Reading a nanobody interface with an NHLP leader peptide family protein

The surface our binder covers is mostly helical, with stretches of loop at its edges. It mixes acidic and basic side chains with a few hydrophobic ones, and it belongs to an NHLP leader peptide family natural product from Gammaproteobacteria. The binder is a nanobody of 126 residues. Every structure and every effect on binding here comes from a computer model, and none is measured.

The target sequence, possibly one domain of a larger protein, is: MPLHENWQKMSSELHRVIAQAWLEPDFAEKLKKDPKTTITEFTNGDVFFAEGERVEVDATTFSWRIVQAQDNPLEAVTVIPVPPKPADVTTEELKQWAEEDNGEFSRRFKASCC

The starting nanobody is: QVQLQESGGGLVQAGGSLRLSCAASERTFSTYGMGWFRQGPGKEREFAAAISSLLGSTYYADSVKGRFTISRDNDKNTVYLQMNSLKPDDTAVYYCAAARYPKGSTLRPPEEYNYWGQGTQVTVSS

The two are predicted to dock like this:
């Protein structure tokens, strides 16, 4: 959930997270098991979550979203998109995006996805 | 936790060369951006050189550009600083530093680095 932060900064950091997950299987596994800690550590706290905030990973979408929890309608769930790695991305591109989002991730995937 | 150990410091005549090494005790060394900082007598600690984690992009302070070369060997968990054409003003304690998952454009500020070595003395005599 973008709690109250700049959407552009949040999107850029999440693009880096997705690229890192595509680049490193161990990171992808950590992200599935504990998305809050993994994202907070990877972004050096630039993206953080409230203690009780629920965060889930969804491999079927490129859009992050906030949804109502099914078991408690007063709770929100932040859904982080981590789609499968596209076949045509190179390791060098992944390193570039994971290290520093230069805007190429958005141009390439937003145009092709949505 | 990464532990860093510098070596290769010493006394050298002006115009000479030294190579500093910094060995890291970490299996995931490739996730760290690495930097060299230095502190001369009576001066504040200043940035000298850095190398990014994934791309291997290098950054240098203007005062060392063209004379110093930073490199890394991920198989040996080691970062190097080759220092050529040394000047008396290069006399300092040189510190190795590491930052996990750094953003390349932010490798210059010392605040980006979470782990620091103990330092190695470089003395350049005239």
């Amino acid at each position: 959930m973008p709690l109250h932060e700049n959407w552009q900064k949040m999107s850029s950091e999440l693009h880096r997270v997705i690229a890192q997950a595509w680049l490193e299987p161990d990171f992808a596994e950590k992200l599935k098991k504990d998305p809050k800690t993994t994202i907070t550590e990877f972004t050096n706290g630039d993206v953080f979550f409230a203690e009780g905030e629920r965060v889930e990973v969804d491999a079927t979408t490129f859009s992050w979203r906030i949804v109502q929890a099914q078991d408690n309608p007063l709770e929100a769930v932040t859904v982080i998109p981590v789609p499968p790695k596209p076949a045509d991305v190179t390791t060098e591109e992944l390193k570039q995006w994971a290290e520093e989002d230069n805007g190429e991730f958005s141009r390439r995937f937003k145009a092709s996805c949505c | 936790q990464v532990q860093l150990q510098e070596s290769g410091g010493g006394l050298v005549q002006a115009g000479g060369s030294l190579r500093l090494s910094c060995a890291a005790s970490e299996r995931t060394f490739s996730t760290y951006g690495m930097g060299w900082f230095r502190q001369g007598p009576g001066k504040e600690r200043e940035f000298a050189a850095a190398i990014s984690s994934l791309l291997g992009s290098t950054y240098y302070a203007d005062s060392v550009k063209g004379r110093f070369t930073i490199s890394r060997d991920n198989d040996k968990n080691t970062v190097y600083l080759q220092m050529n054409s040394l000047k008396p003003d290069d006399t300092a304690v040189y510190y190795c530093a590491a930052a996990r998952y750094p953003k390349g454009s932010t490798l210059r500020p010392p605040e980006e680095y979470n782990y620091w070595g103990q330092g190695t003395q470089v003395t350049v005599s005239s």

Numbering runs sequentially along each chain, without an antibody scheme. At the start, the binder's CDR2 loop gathers around target E99, with S52 hydrogen bonding to it and L54 and L55 packing against it and its neighbours. In CDR3, Y101 rests on target F42, K103 forms salt bridges with target E13 and D46 while lying near R16, and R100 sits close to the like charge of target K30. Each mutant is built on the best design so far, the incumbent, and compared with it.

We begin with S53H and L55V in CDR2, and the modelled interface improves. Serine 53 only grazes target E99, whereas histidine packs against it. The shorter valine keeps leucine's packing on target K95, Q96 and E99 and its backbone hydrogen bond to E99, and binder S105 gains a hydrogen bond to target E100. A closer fit may explain the gain, though neither edit is tested alone. This mutant becomes the incumbent.

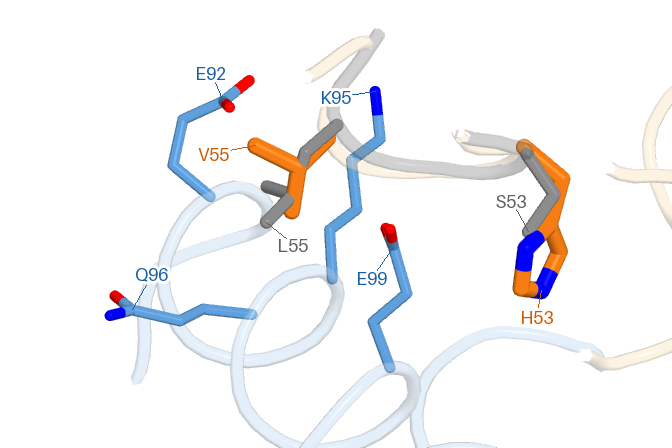
S53H and L55V beside target K95, Q96 and E99, with old side chains in gray, new ones in orange and target residues in blue. In every panel, a dashed line is a polar contact in that particular model; the text goes by what most predictions agree on, which may be fewer bonds.

L54F is predicted to diminish binding sharply. Leucine packs on target L23, K95 and E99. Phenylalanine keeps L23, K95 and the backbone hydrogen bond to E99, but trades packing on E99 for Q20 and A98, and binder Y101 also reaches Q20. The ring touches plenty, so the likely trouble is shape: it may seat the loop less well than leucine does.

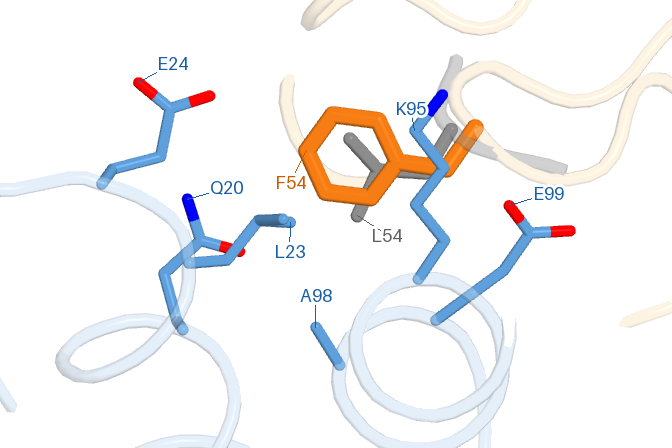
L54F among target Q20, L23, K95, A98 and E99.

With S52D, V55G and G104S, the mutant underperforms badly in silico. The model cannot place it reliably, so we have only the old contacts to reason from. Aspartate puts a negative charge where serine hydrogen bonds to target E99, glycine removes valine's packing, and serine adds bulk in CDR3 beside target E99 and E100. Repulsion is plausible, but the causes cannot be separated.

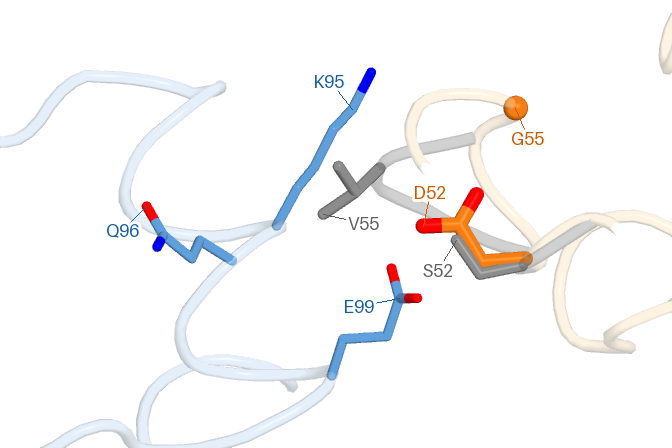
S52D and V55G overlaid on the incumbent's pose, near target K95, Q96 and E99.

Pair L54T with V55G, and the modelled interface deteriorates. Threonine still packs on target L23 and K95 and hydrogen bonds to E99, but glycine loses valine's contacts with K95, Q96 and E99. Elsewhere on the binder, S52 packs on target E99, S57 hydrogen bonds to it, and H53 hydrogen bonds to target Q20. These additions apparently cannot replace the lost hydrophobic bulk.

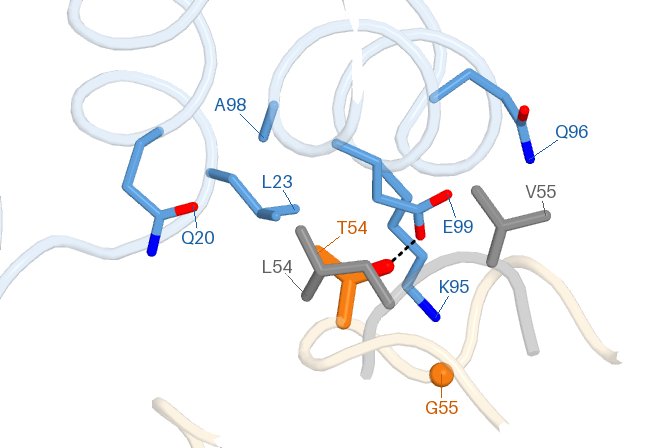
L54T and V55G with target Q20, L23, K95, Q96 and E99.

In CDR3, R100Q and Y101R together are predicted to diminish binding greatly. No dependable pose emerges. Glutamine should relieve the like-charge encounter with target K30, but arginine replaces an aromatic ring that lies on target F42 with a flexible, charged chain. Losing that ring could outweigh any relief, although the pair cannot tell us so.

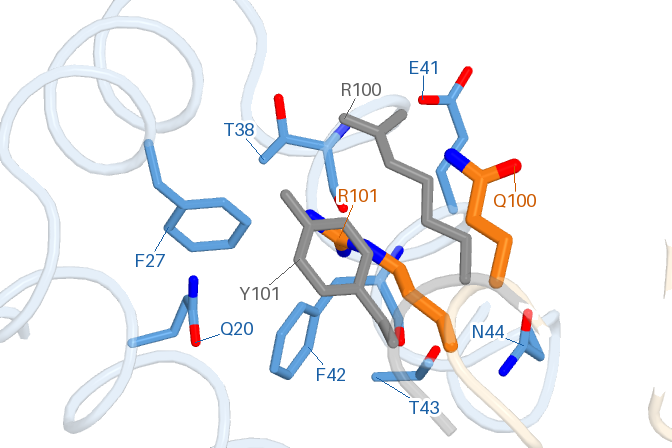
R100Q and Y101R on the incumbent's pose, with target Q20, F27, E41 and F42.

N114K leaves predicted binding essentially unchanged. Neither asparagine nor lysine at this CDR3 position makes a lasting contact with the target, so the added charge seems to have no partner. The incumbent stays.

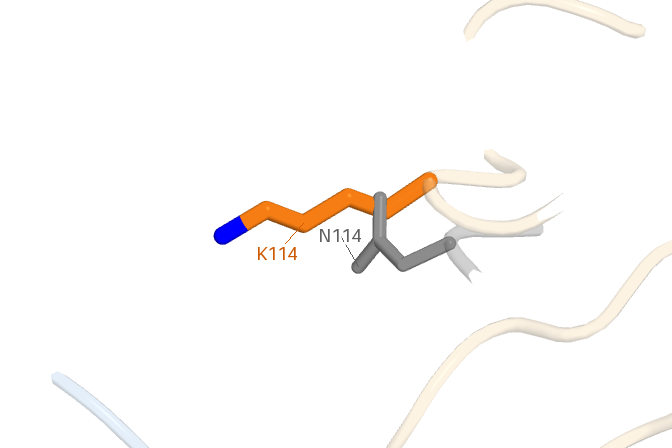
N114K, with no target residue near enough to draw.

The mutant combining L54R and Y101F underperforms by a wide margin in silico. Its placement is uncertain. Arginine would bring a positive charge into leucine's place against target L23 and K95, a poor match for either. Phenylalanine keeps a ring for target F42 and drops only the hydroxyl. That looks like the milder edit, but its own effect is unknown.

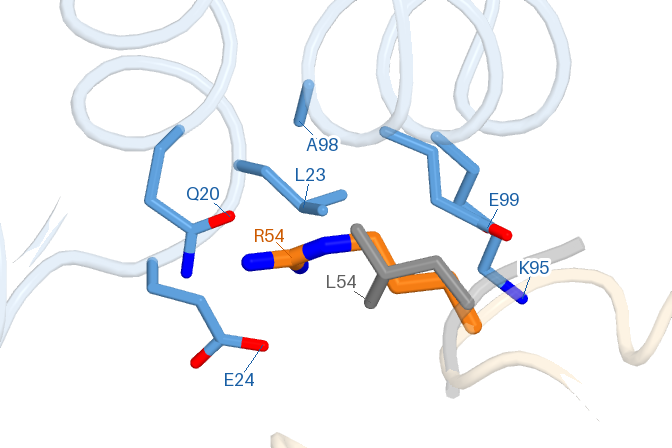
L54R superimposed on the incumbent's pose, among target L23, K95, A98 and E99.

S52G is predicted to diminish binding. Serine hydrogen bonds to target E99, while glycine merely brushes it. Because this edit comes alone, we can reasonably infer that the small hydroxyl side chain is useful, although glycine may also loosen the loop.

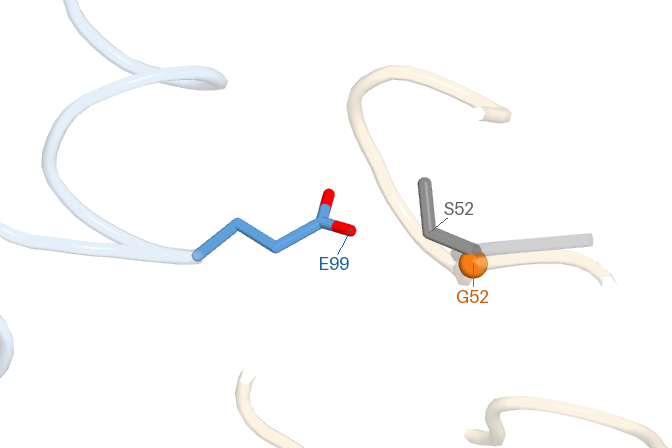
S52G next to target E99.

For L54K, V55I and P102G, the modelled interface deteriorates severely. The model settles on no clear arrangement. Lysine would replace leucine's packing with a like charge beside target K95, and isoleucine enlarges the side chain against K95, Q96 and E99. Proline 102 hardly contacts target E99, but may stiffen CDR3 in a way glycine cannot. Any of these could contribute.

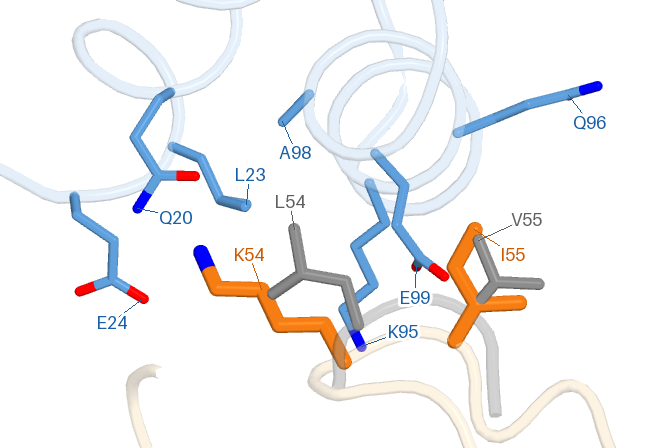
L54K and V55I laid over the incumbent's pose, with target L23, K95, Q96 and E99.

L54R, K103E and S105P give a mutant that underperforms heavily in silico. There is no trustworthy pose to inspect. In the incumbent, K103 forms salt bridges with target E13 and D46 and packs on R16, so glutamate would face two acids with its own negative charge. Proline removes the hydroxyl and backbone NH from a serine that hydrogen bonds to target E100, and leucine's packing at 54 is disturbed as well.

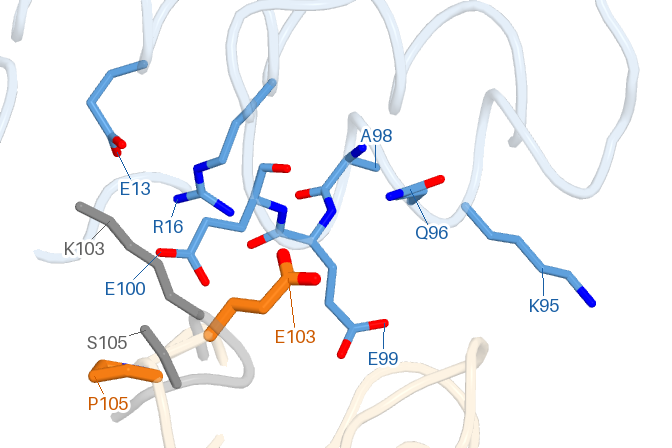
K103E and S105P on the incumbent's pose, near target E13, R16, E99 and E100.

Take G56Y, Y101F and K103D, and the predicted result is a steep loss of binding. The complex is too uncertain to read. Aspartate would again oppose target E13 and D46, where lysine complements them. Tyrosine adds a large ring where glycine skims target E99, and the ring on target F42 loses its hydroxyl. Charge reversal is a sensible suspect, though it is not isolated.

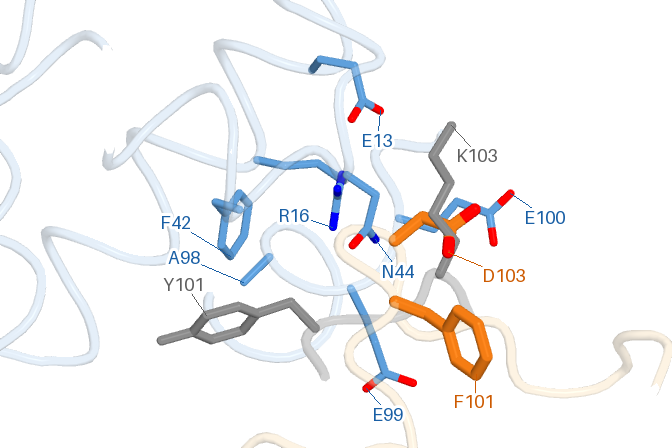
Y101F and K103D overlaid on the incumbent's pose, with target E13, R16 and F42.

The modelled interface under L54S, Y101K and G104T deteriorates drastically. Without a reliable pose, we can only note what is given up. Serine is too small to reproduce leucine's packing on target L23, K95 and E99, and lysine offers target F42 no ring. Threonine also places a branched side chain where glycine lies near target E99 and E100.

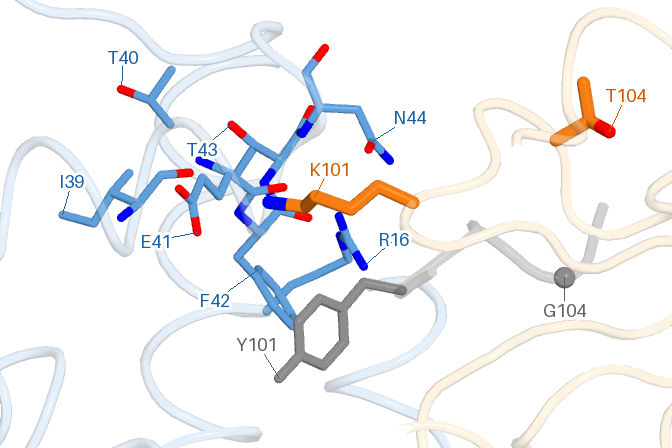
Y101K and G104T superimposed on the incumbent's pose, near target R16, E41 and F42.

T106R, in CDR3, is predicted to boost binding. Threonine has no persistent target contact, whereas arginine reaches a salt bridge with D46 in a target loop. Binder K103 now packs on target E100 and the backbone of G104 hydrogen bonds to it, while H53 loses its packing on target E99. A long, positive side chain appears to suit this acidic edge. This mutant is the new incumbent.

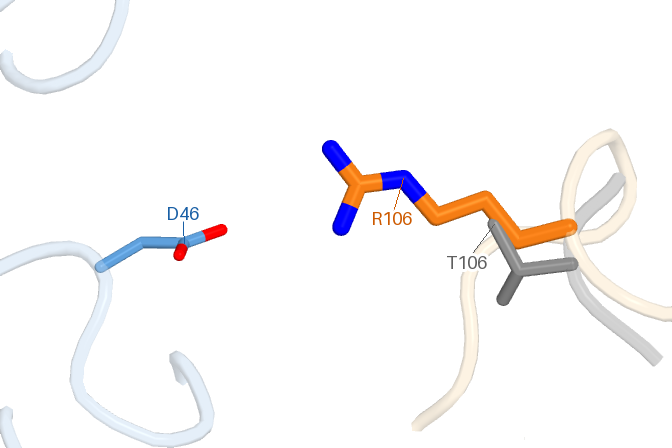
T106R beside target D46.

L54G underperforms dramatically in silico. In the incumbent, leucine packs on target L23, K95, A98 and E99, and with glycine the model finds no convincing pose. Glycine could in principle keep the backbone hydrogen bond to E99, so the side chain seems essential. Together with L54F, this suggests a site that needs filling with the right shape.

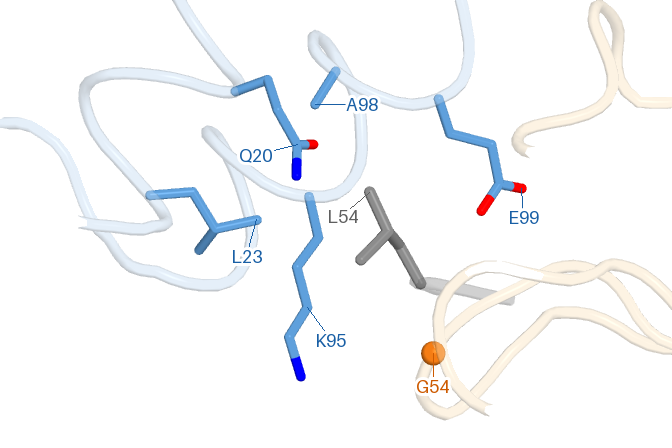
L54G laid over the incumbent's pose, among target L23, K95, A98 and E99.

Together, V55I, Y101S and G104S are predicted to diminish binding severely. No pose is well supported. Isoleucine is a modest change to the valine packed on target K95 and E99. Serine at 101 removes the ring from target F42, and serine at 104 might alter the backbone that hydrogen bonds to target E100. We cannot apportion the loss.

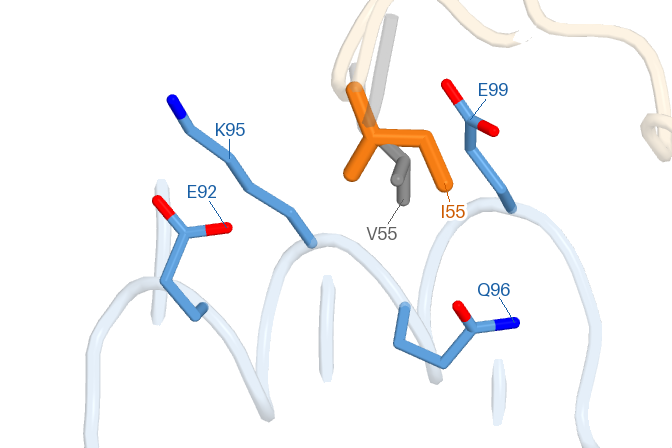
V55I near target E92, K95, Q96 and E99.

The mutant with T28N, G104R and N114K outperforms the incumbent in silico. Glycine 104 offers only a backbone hydrogen bond to target E100. Arginine keeps it, forms a salt bridge and a backbone-to-backbone hydrogen bond with target E99, packs on both glutamates, and hydrogen bonds to the side chain and backbone of target Q96. Binder H53 regains packing on E99 and adds a backbone hydrogen bond to it, while L54 loses target A98 and K103 loses E100.

Position 28, in CDR1, and position 114 have no stable target contacts before or after, and N114K alone was neutral earlier. The new contacts centre on the arginine, but it is never tested alone, so the gain belongs to the set. All three edits are carried forward.

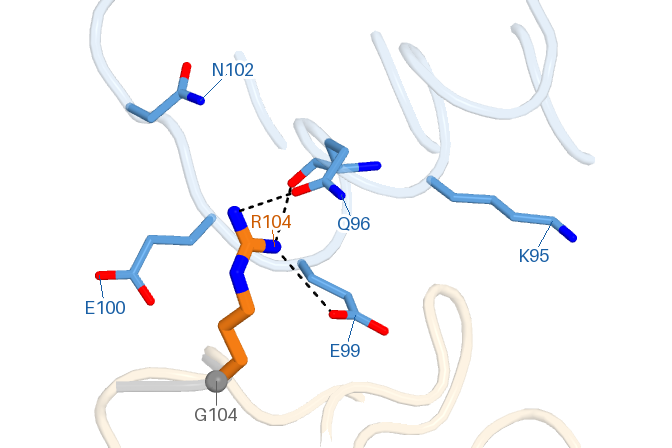
G104R with target K95, Q96, E99 and E100.

With V55Q, Y101T and R104N, the modelled interface deteriorates sharply. The model loses any clear placement. Asparagine lacks the charge and reach that arginine brings to target Q96, E99 and E100. Glutamine makes the packing residue at 55 polar, and threonine takes the ring away from target F42. Both binding loops are disturbed at once, which may explain the size of the loss.

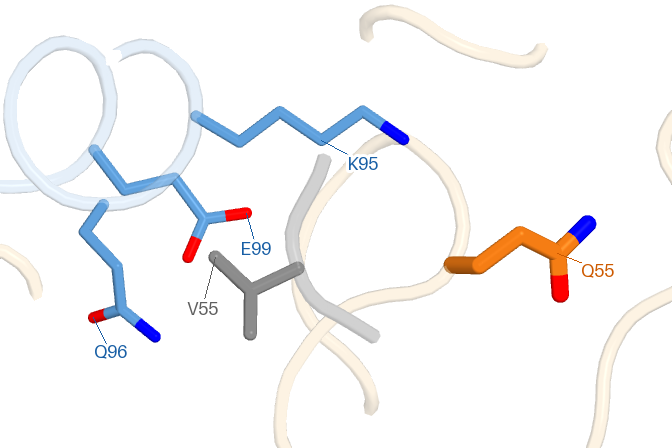
V55Q on the incumbent's pose, beside target K95, Q96 and E99.

G56R and P109N leave the mutant about level with the incumbent in silico. Arginine, like glycine, only grazes target E99, and position 109 in CDR3 stays clear of the target with either residue. Being near an acid apparently does not guarantee a useful salt bridge. Neither edit is kept.

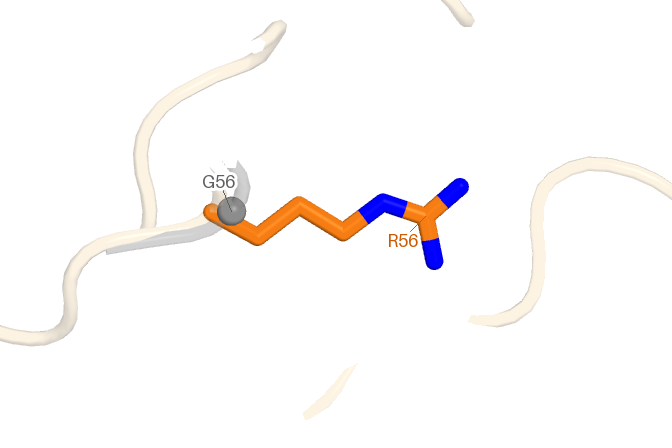
G56R, with no target residue close enough to show.

P109N by itself is predicted to make no real difference to binding. Neither proline nor asparagine holds a target contact, and the result suggests that G56R was also roughly neutral. The incumbent stands.

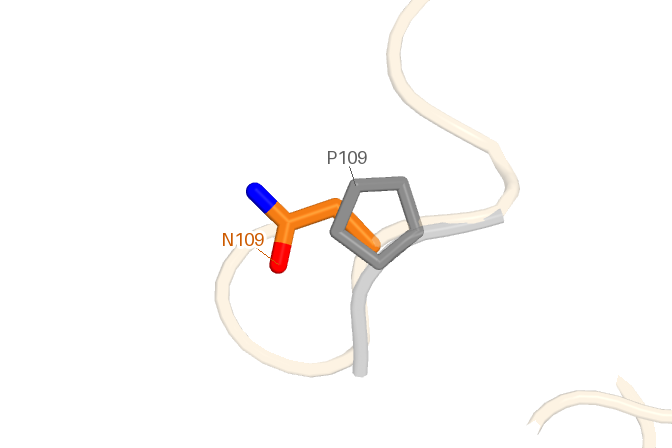
P109N, with no target residue within drawing range.

The best design overall carries T28N, S53H, L55V, G104R, T106R and N114K. It far outperforms the starting nanobody in silico, and its interface is modelled with confidence.

Its sequence is: QVQLQESGGGLVQAGGSLRLSCAASERNFSTYGMGWFRQGPGKEREFAAAISHLVGSTYYADSVKGRFTISRDNDKNTVYLQMNSLKPDDTAVYYCAAARYPKRSRLRPPEEYKYWGQGTQVTVSS

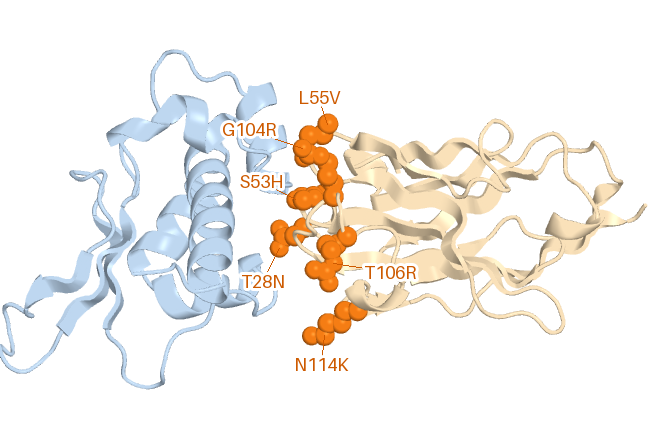
The final complex, with the target in pale blue, the binder in pale orange and side chains that differ from the start as orange spheres.

So what does this target want? The predictions favor a CDR2 fitted closely around target E99: a small hydrogen-bonding serine at 52, histidine packing at 53, leucine at 54 against target L23 and K95, and a compact hydrophobic valine at 55 against K95 and Q96. The evidence is most direct at 52 and 54, where single edits are predicted to weaken binding.

In CDR3, they favor an aromatic residue at 101 on target F42, lysine at 103 for target E13, arginine at 104 across target Q96, E99 and E100, and serine at 105 hydrogen bonding to E100. These preferences rest on contacts and combined edits, and even phenylalanine at 101 appears only in mutants that fare badly. Arginine at 106 is predicted to help on its own, although neither its salt bridge to target D46 nor that of K103 persists in the final model.

The predictions argue against removing the side chain at 52 or 54 and against phenylalanine at 54. More tentatively, they discourage charge at 54, acids at 52 or 103, and loss of the ring at 101. Positive charge appears to pay where it reaches an acidic partner, and it makes little predicted difference at 56 or 114, where it does not.